Editing a minibinder against ribosomal silencing factor RsfS

The target is the bacterial ribosomal silencing factor RsfS.

Target sequence: MISKELADVVVDALHEMKGQSVVCIDVNKLTEITDYMVIVTGTSSTHLKALADEVITKVKEAGGRVNGMEGRMQAEWILVDLGGVVVHIMLAPVRALYNLEDLWNFASESESQEDKKAAAGAAGDEEK

Starting binder: NSAKSEKRRLLTLLEILTKIAKKKKLSKKEQKEIDDAWENFKNAGPEGMREAARDLMEKLKKYL

Modelled complex:
Amino acid sequence: MISKELADVVVDALHEMKGQSVVCIDVNKLTEITDYMVIVTGTSSTHLKALADEVITKVKEAGGRVNGMEGRMQAEWILVDLGGVVVHIMLAPVRALYNLEDLWNFASESESQEDKKAAAGAAGDEEK
Amino acid sequence: NSAKSEKRRLLTLLEILTKIAKKKKLSKKEQKEIDDAWENFKNAGPEGMREAARDLMEKLKKYL
């Protein structure tokens, strides 16, 4: 599976599960760790778990492999390692704690802003 | 160990962000500030890790 196709599957899964502020960064020329880094915000620990589970399900359905996952138990920051894609799924307070709120200022910032505006229209209704 | 897992997640994220920032044209002073903050983060123990990560991110924000 090509890493770009894997990243598209991941981003689509996150949008389907109403993940907020999705950022997808091509990092192939920056590091050997992975090809894409995806960052998303969830509204609750239950939402984070749902986001992670949907990503895993859709990736497996598309024929991809899941290398690992960390942080699902506490569900404040979940990392999903898919090899060609690494997904960071965080609560907003975690992003604020580490000053990560401005990550959407990367090269694709126009597209990220449009995604944020769409997600903002659906904000706050996923509370369990 | 949840602190060890949190540092691994921070490392995965901040290493990439540091590399993105360093692709910008940086002065020697700016380069040193980032290098010092990165080193402090890598060397931080569990109690200092979050503060060191915030400090590094504060320095990176201008270039991201």
């Amino acid at each position: 599976m090509i890493s770009k196709e894997l990243a598209d599957v991941v981003v689509d899964a996150l949008h389907e599960m109403k993940g907020q502020s999705v950022v997808c960064i091509d990092v192939n020329k920056l590091t050997e760790i992975t090809d894409y880094m995806v960052i998303v915000t969830g509204t609750s620990s239950t939402h984070l778990k749902a986001l992670a589970d949907e990503v895993i399900t859709k990736v497996k359905e598309a024929g991809g492999r899941v290398n690992g996952m960390e942080g699902r138990m506490q569900a404040e920051w979940i990392l999903v390692d898919l090899g060609g894609v690494v997904v960071h799924i965080m609560l907003a307070p975690v992003r604020a704690l580490y000053n990560l709120e401005d990550l959407w200022n990367f090269a694709s910032e126009s597209e990220s802003q449009e995604d944020k505006k769409a997600a903002a229209g659906a904000a706050g209704d996923e509370e369990k | 160990n949840s602190a060890k897992s949190e540092k691994r997640r921070l490392l995965t994220l901040l290493e990439i962000l540091t590399k993105i920032a360093k692709k910008k044209k940086l002065s020697k002073k700016e380069q040193k500030e980032i290098d010092d903050a990165w080193e402090n983060f890598k060397n931080a123990g569990p109690e200092g890790m979050r503060e060191a990560a915030r400090d590094l991110m504060e320095k990176l924000k201008k270039y991201l």

Every structure and binding outcome described here comes from computational prediction, not from measurement.

1. Problem: The starting binder is our first reference, the design that a mutant is built from and compared with. Its T12, on helix 1, rests against target H88. What does T12R do? Solution: Computed binding goes up, and this mutant becomes the reference. R12 lies along target L79 and forms a salt bridge with target D81. Arginine probably suits the site because its long stem can cover a hydrophobic residue while its charged tip reaches the acid.

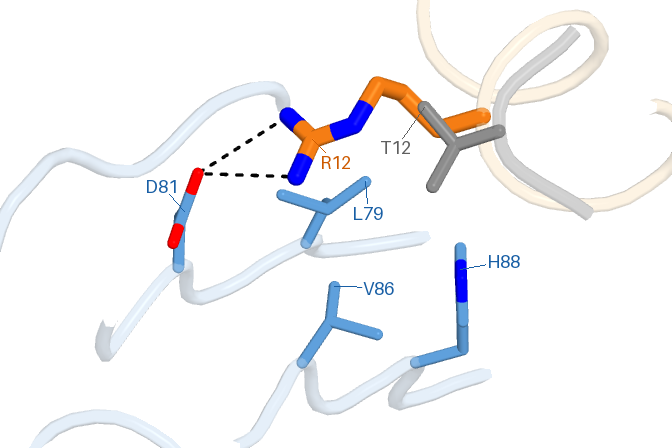
T12R near target L79, D81, V86 and H88, with the old side chain in gray, the new one in orange and target residues in blue. Each close-up shows one of several predicted models, with close polar atoms joined by dashes; a bond that most other predictions lack is treated as absent in the text.

2. Problem: Binder R12 contacts target L79 and D81, while M57, on helix 3, nestles against target Y98, N99, L100 and L103. What follows from R12T with M57A? Solution: Computed binding goes down sharply. T12 has no salt bridge, and A57 reaches only target N99, which binder K61 now also touches. Undoing the first edit presumably costs something, and removing most of the methionine's packing may add to the loss.

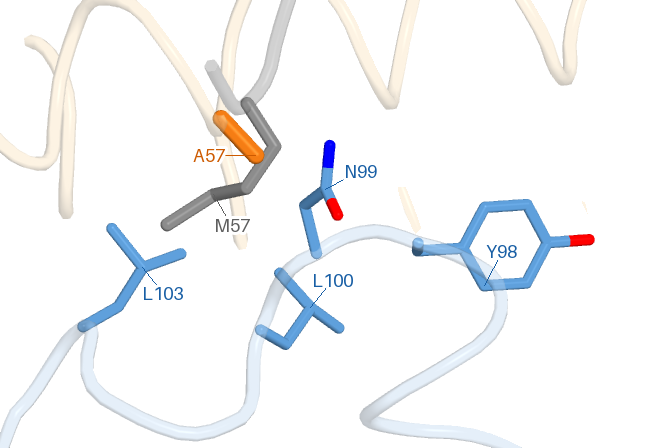
M57A beside target Y98, N99, L100 and L103.

3. Problem: Binder R9 lies against target E70, W77 and L79 and hydrogen-bonds to the W77 backbone. How does R9K fare alongside R12Y, which replaces the partner of target D81? Solution: The pair sends computed binding down. K9 keeps the same contacts, while Y12 touches target I33, L79 and V86 and hydrogen-bonds to D81. That neutral bond may be a poor substitute for a salt bridge, though neither edit is tested alone.

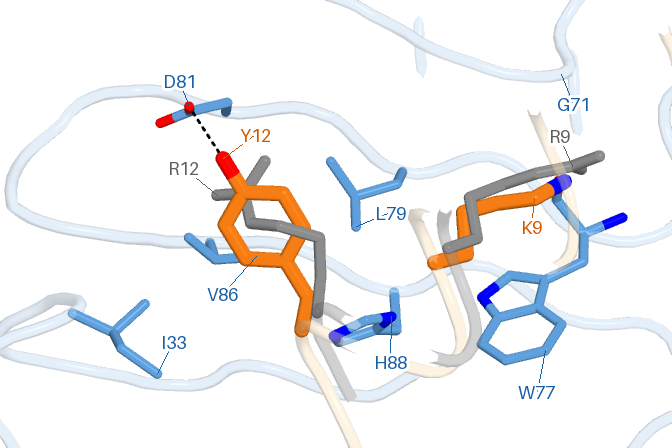
R9K and R12Y among target I33, W77, L79, D81 and V86.

4. Problem: Binder R8 forms a salt bridge with target E70, and K19 only grazes target L30, T31 and I33. What happens with R8N and K19Y? Solution: Computed binding goes down. N8 still meets target E70, now through packing and a hydrogen bond, and Y19 settles onto target T31 and I33. The lost charge pair may outweigh the added packing, or the ring may fit this loop poorly.

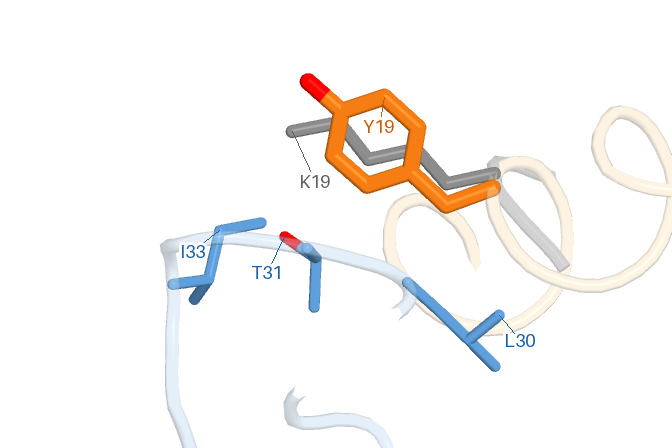
K19Y next to target L30, T31 and I33.

5. Problem: Binder T18 has no lasting contact with the target, whereas R12 meets target L79 and D81. What comes of combining R12Y with T18I? Solution: The result is lower computed binding. I18 makes no stable contact either. Y12 covers target I33, L79 and V86 without bonding to D81, and binder K19 picks up target T31. Both tyrosine mutants lose ground, which hints that hydrophobic contact here does not replace the salt bridge.

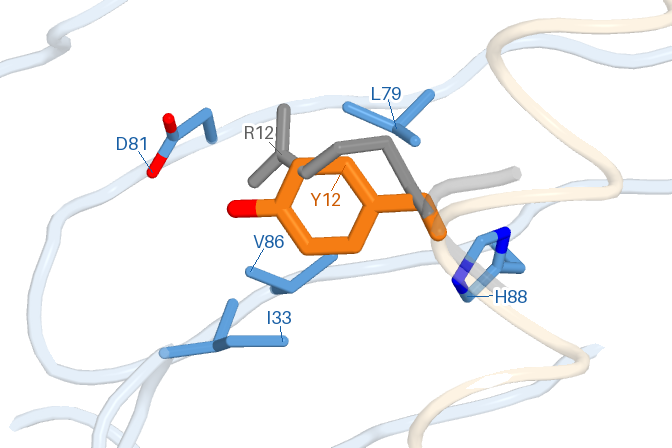
R12Y with target I33, L79, D81, V86 and H88.

6. Problem: R12K and E15D both preserve charge while shortening a side chain. Binder R12 touches target L79 and D81, and E15 leans on target I33. Does length matter? Solution: It seems to, since computed binding falls. K12 stays on target L79 but pairs with E70 instead of D81, and D15 only brushes target T31 and I33. Either loss could be responsible; keeping a charge does not guarantee keeping its partner.

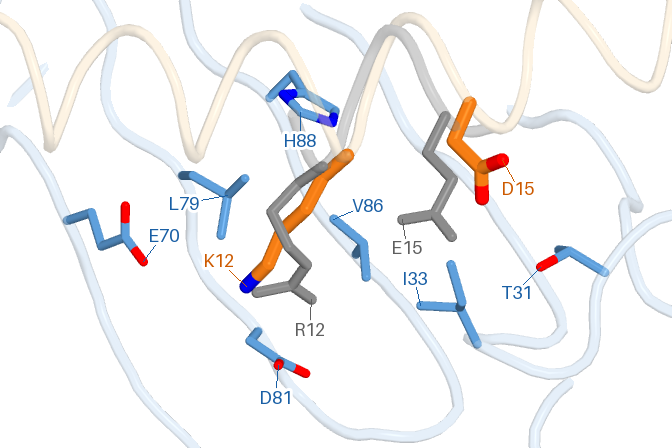
R12K and E15D near target T31, I33, E70, L79 and D81.

7. Problem: Binder S5 hydrogen-bonds to target E70, and K23 rests on target L30. How do the hydrophobic edits S5F and K23L play out? Solution: They bring computed binding down. L23 keeps the contact with target L30, but F5 hardly reaches E70. Binder R9 gains a salt bridge with target E70, and K19 a hydrogen bond to the target's L30 backbone. These gains apparently fail to offset the cost, which may include the missing serine hydrogen bond.

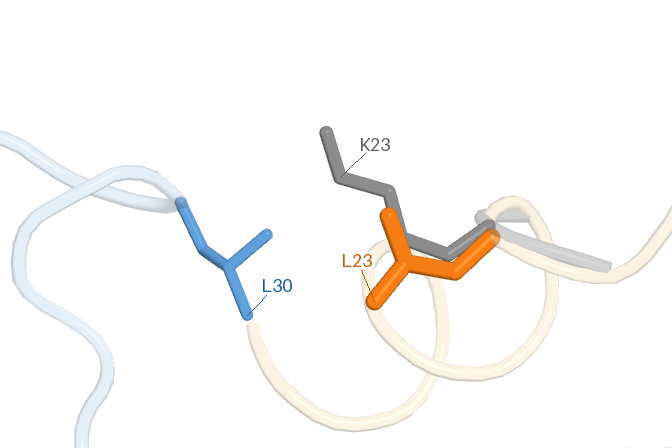
K23L beside target L30, with the old binder superimposed on the new pose.

8. Problem: Binder E6 hydrogen-bonds to target Y98, and M57 sits against target Y98, N99, L100 and L103. What do E6H and M57R do together? Solution: Computed binding drops steeply, despite many new contacts. H6 hydrogen-bonds to target E76 and Y98 and touches W77, V94 and Y98. R57 bonds to the target's N99 backbone and pairs with D102, but leaves Y98 and L100; binder A53 also loses target Y98. Placing a charge where methionine covered hydrophobic surface may be costly, although E6H could share the blame.

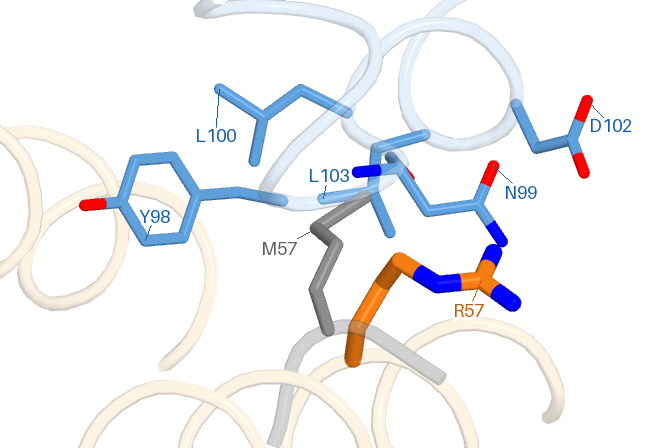
M57R among target Y98, N99, L100, D102 and L103.

9. Problem: Binder R12 engages target L79 and D81, and R50, on helix 3, lies over target L97 and Y98. What is the effect of R12V with R50V? Solution: This mutant's computed binding is lower than the reference's. V50 touches the same two target residues, but V12 holds no consistent contact. Valine's short, uncharged side chain at position 12 is a plausible cause, without ruling out a cost at 50.

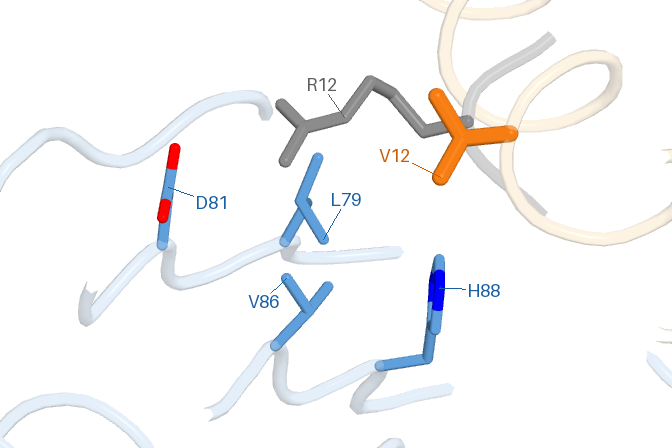
R12V near target L79, D81, V86 and H88.

10. Problem: Binder L17 touches target L103, while K19 skims target L30, T31 and I33. Where do L17F and K19G lead? Solution: Computed binding goes down. F17 spreads across target M37, L103, W104 and F106, and G19 scarcely meets L30. The salt bridge to target E70 also passes from binder R8 to R9. The contacts offer no clear explanation, but glycine tends to destabilize helices, and the larger ring might disturb the fit.

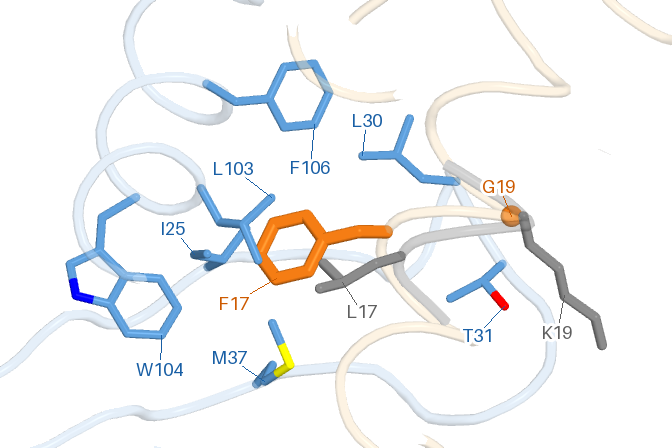
L17F and K19G with target L30, T31, M37, L103, W104 and F106.

11. Problem: Binder R50 lies against target L97 and Y98. What does the single edit R50W do? Solution: It takes computed binding far down. W50 touches the same two target residues, so the contacts do not explain the loss. With no second edit involved, however, this mutant shows that a leucine and a tyrosine on the target do not automatically call for a large aromatic partner.

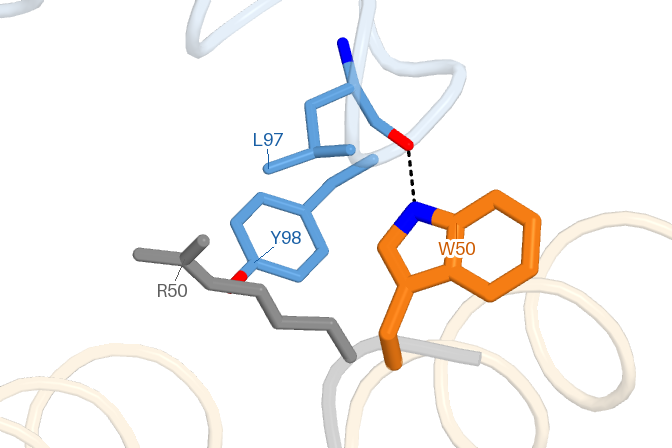
R50W beside target L97 and Y98.

12. Problem: Binder K19 makes only glancing contact with target L30, T31 and I33, while K61 forms a salt bridge with target D102. What happens with K19D and K61Q? Solution: Computed binding rises, and both edits join T12R in the new reference. D19 sits against target T31 and hydrogen-bonds to it. Q61 only brushes target N99 and D102, and binder L13 loses target M37. A short hydrogen-bond acceptor may suit the target's T31 loop, but the gain belongs to the pair.

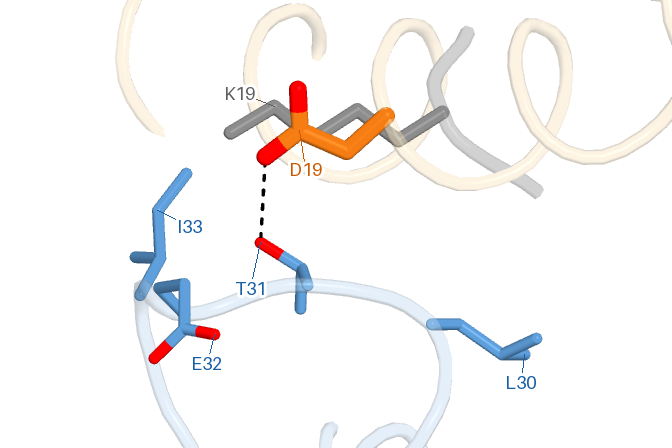
K19D next to target L30, T31, E32 and I33.

13. Problem: Binder L56 has no persistent target contact, and Q61 lightly touches target N99 and D102. How does L56A with Q61K compare? Solution: Computed binding moves down. K61 regains its salt bridge with target D102 and touches L103, while A56 stays out of contact. Binder D19 shifts its packing from target T31 to I33. The restored bridge may be worth little, or L56 may support the binder's own fold.

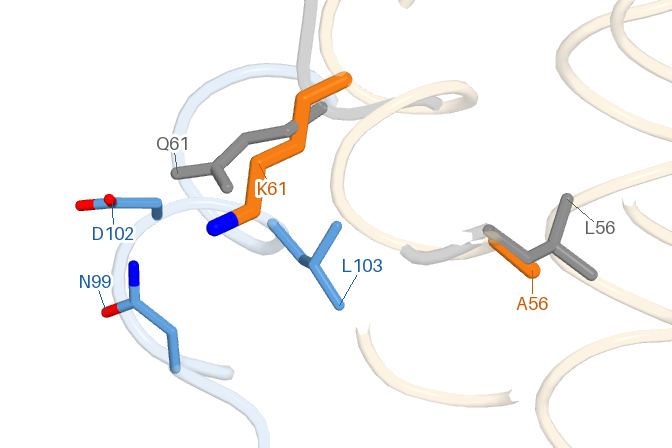
Q61K and L56A, shown with target N99, D102 and L103.

14. Problem: Binder L10 sits against the rings of target W77 and Y98, and K23 against target L30. What do L10K and K23W bring? Solution: Computed binding goes down a long way. The binder can no longer be placed reliably on the target, so no new contacts can be trusted. Burying a lysine's charge in place of leucine is a plausible cause, though the bulk of W23 could also interfere.

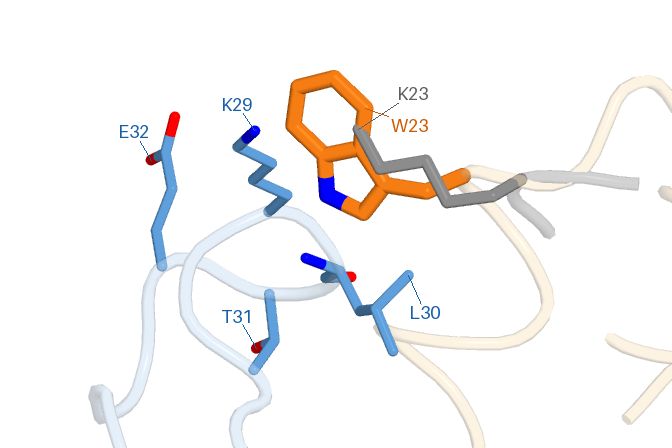
K23W with target K29, L30, T31 and E32.

15. Problem: Binder R50 contacts target L97 and Y98, and the small A53 also meets target Y98. What is the result of R50K with A53K? Solution: There is a large drop in computed binding. K53 still touches target Y98, but K50 has no lasting contact, and binder R54 loses its packing against target L97 and Y98. Binder K23 also leaves target L30. One possible reading is that a long side chain at 53 pushes helix 3 out of position, although R50K may contribute.

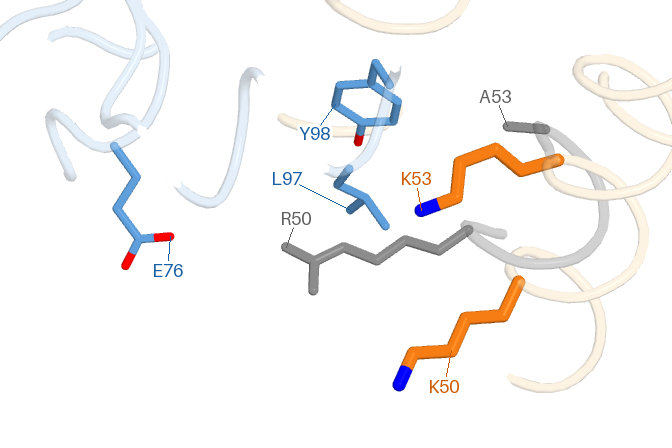
R50K and A53K near target E76, L97 and Y98.

16. Problem: Binder R9 lies on target E70, W77 and L79 and bonds to the W77 backbone, while I16 touches target I33 and M37. How do R9K and I16T fare? Solution: Computed binding goes up, and the reference takes on both edits. K9 reproduces the arginine's contacts, and T16 keeps only target M37. Nothing in these contacts accounts for the gain. R9K also appears in mutant 3, which loses ground, so its own effect remains unknown.

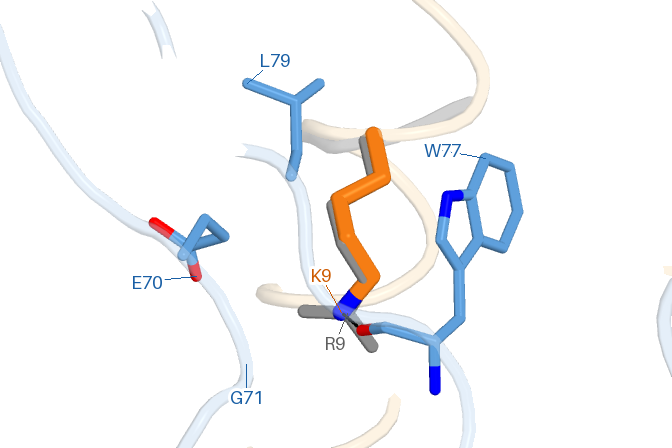
R9K among target E70, G71, W77 and L79.

17. Problem: Binder L13 lies among target W77, H88 and L100. What does L13Q, a polar replacement of similar size, do? Solution: This one edit drives computed binding sharply down. Q13 keeps target H88 and hydrogen-bonds to W104, but gives up W77 and L100. Further along the helix, binder D19 and K23 lose target T31 and L30, respectively. The site probably needs hydrophobic packing, which may also keep the rest of helix 1 seated.

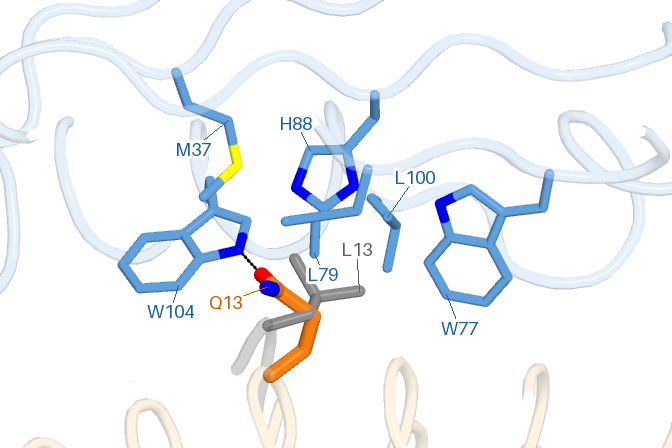
L13Q with target M37, W77, L79, H88, L100 and W104.

18. Problem: Binder D19 rests on target T31 and hydrogen-bonds to it. What happens when D19E lengthens the side chain by one carbon? Solution: Computed binding goes down. E19 still touches target T31, but the hydrogen bond is gone. Because the charge is unchanged, aspartate's advantage likely lies in where it holds its carboxylate.

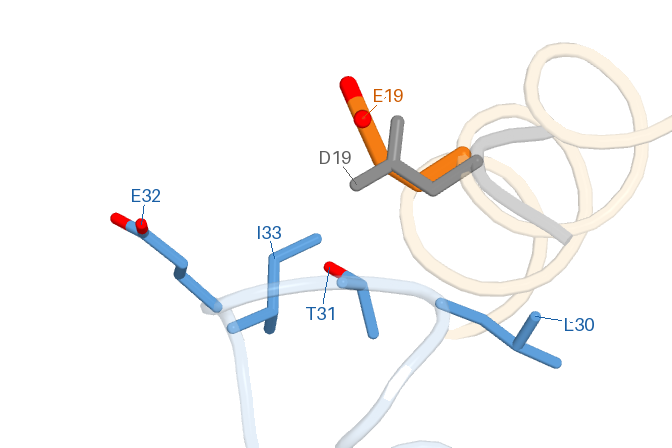
D19E beside target L30, T31, E32 and I33.

The best design overall is mutant 16, which carries R9K, T12R, I16T, K19D and K61Q. Its computed binding is far above that of the starting binder, and its interface is predicted with confidence.

Final binder: NSAKSEKRKLLRLLETLTDIAKKKKLSKKEQKEIDDAWENFKNAGPEGMREAARDLMEKLQKYL

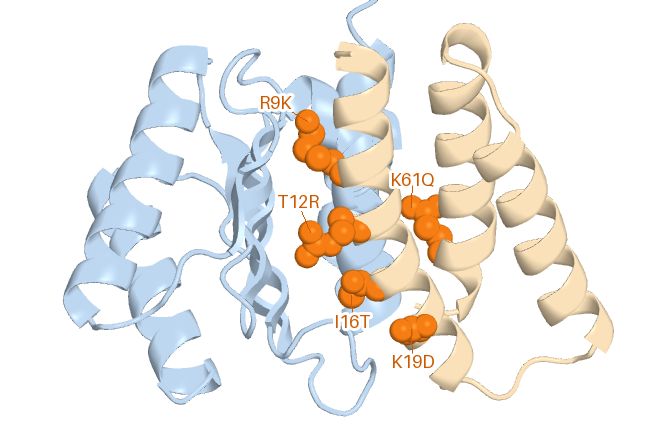
The whole final complex, with the target in pale blue, the binder in pale orange and the side chains that differ from the start as orange spheres.

For this target, the predictions favor a hydrophobic center on helix 1, with binder L10 and L13 covering target W77, H88, Y98 and L100. The evidence is firmest for L13, which is tested alone. On helix 3, they favor keeping a small A53 against target Y98, R54 against target L97 and Y98, and methionine at 57 near target L103, although R54 is never edited and the other two change only in pairs.

Around that center, the predictions favor polar side chains of the proper reach: arginine at 12 for target D81 and aspartate at 19 for target T31. Binder S5 and R8 engage target E70, and either lysine or arginine at 9 bonds to the target's W77 backbone. Binder T16 and Q61 belong to favorable pairs, with their separate effects unresolved.

The edits to avoid on direct predicted evidence are L13Q, R50W and D19E. Paired edits also argue against positive charges at binder positions 10, 53 and 57, against shrinking M57, and against trading away R12. Extra contacts alone often fail to raise computed binding; the favored designs keep the hydrophobic center covered and place each polar group within reach of its partner.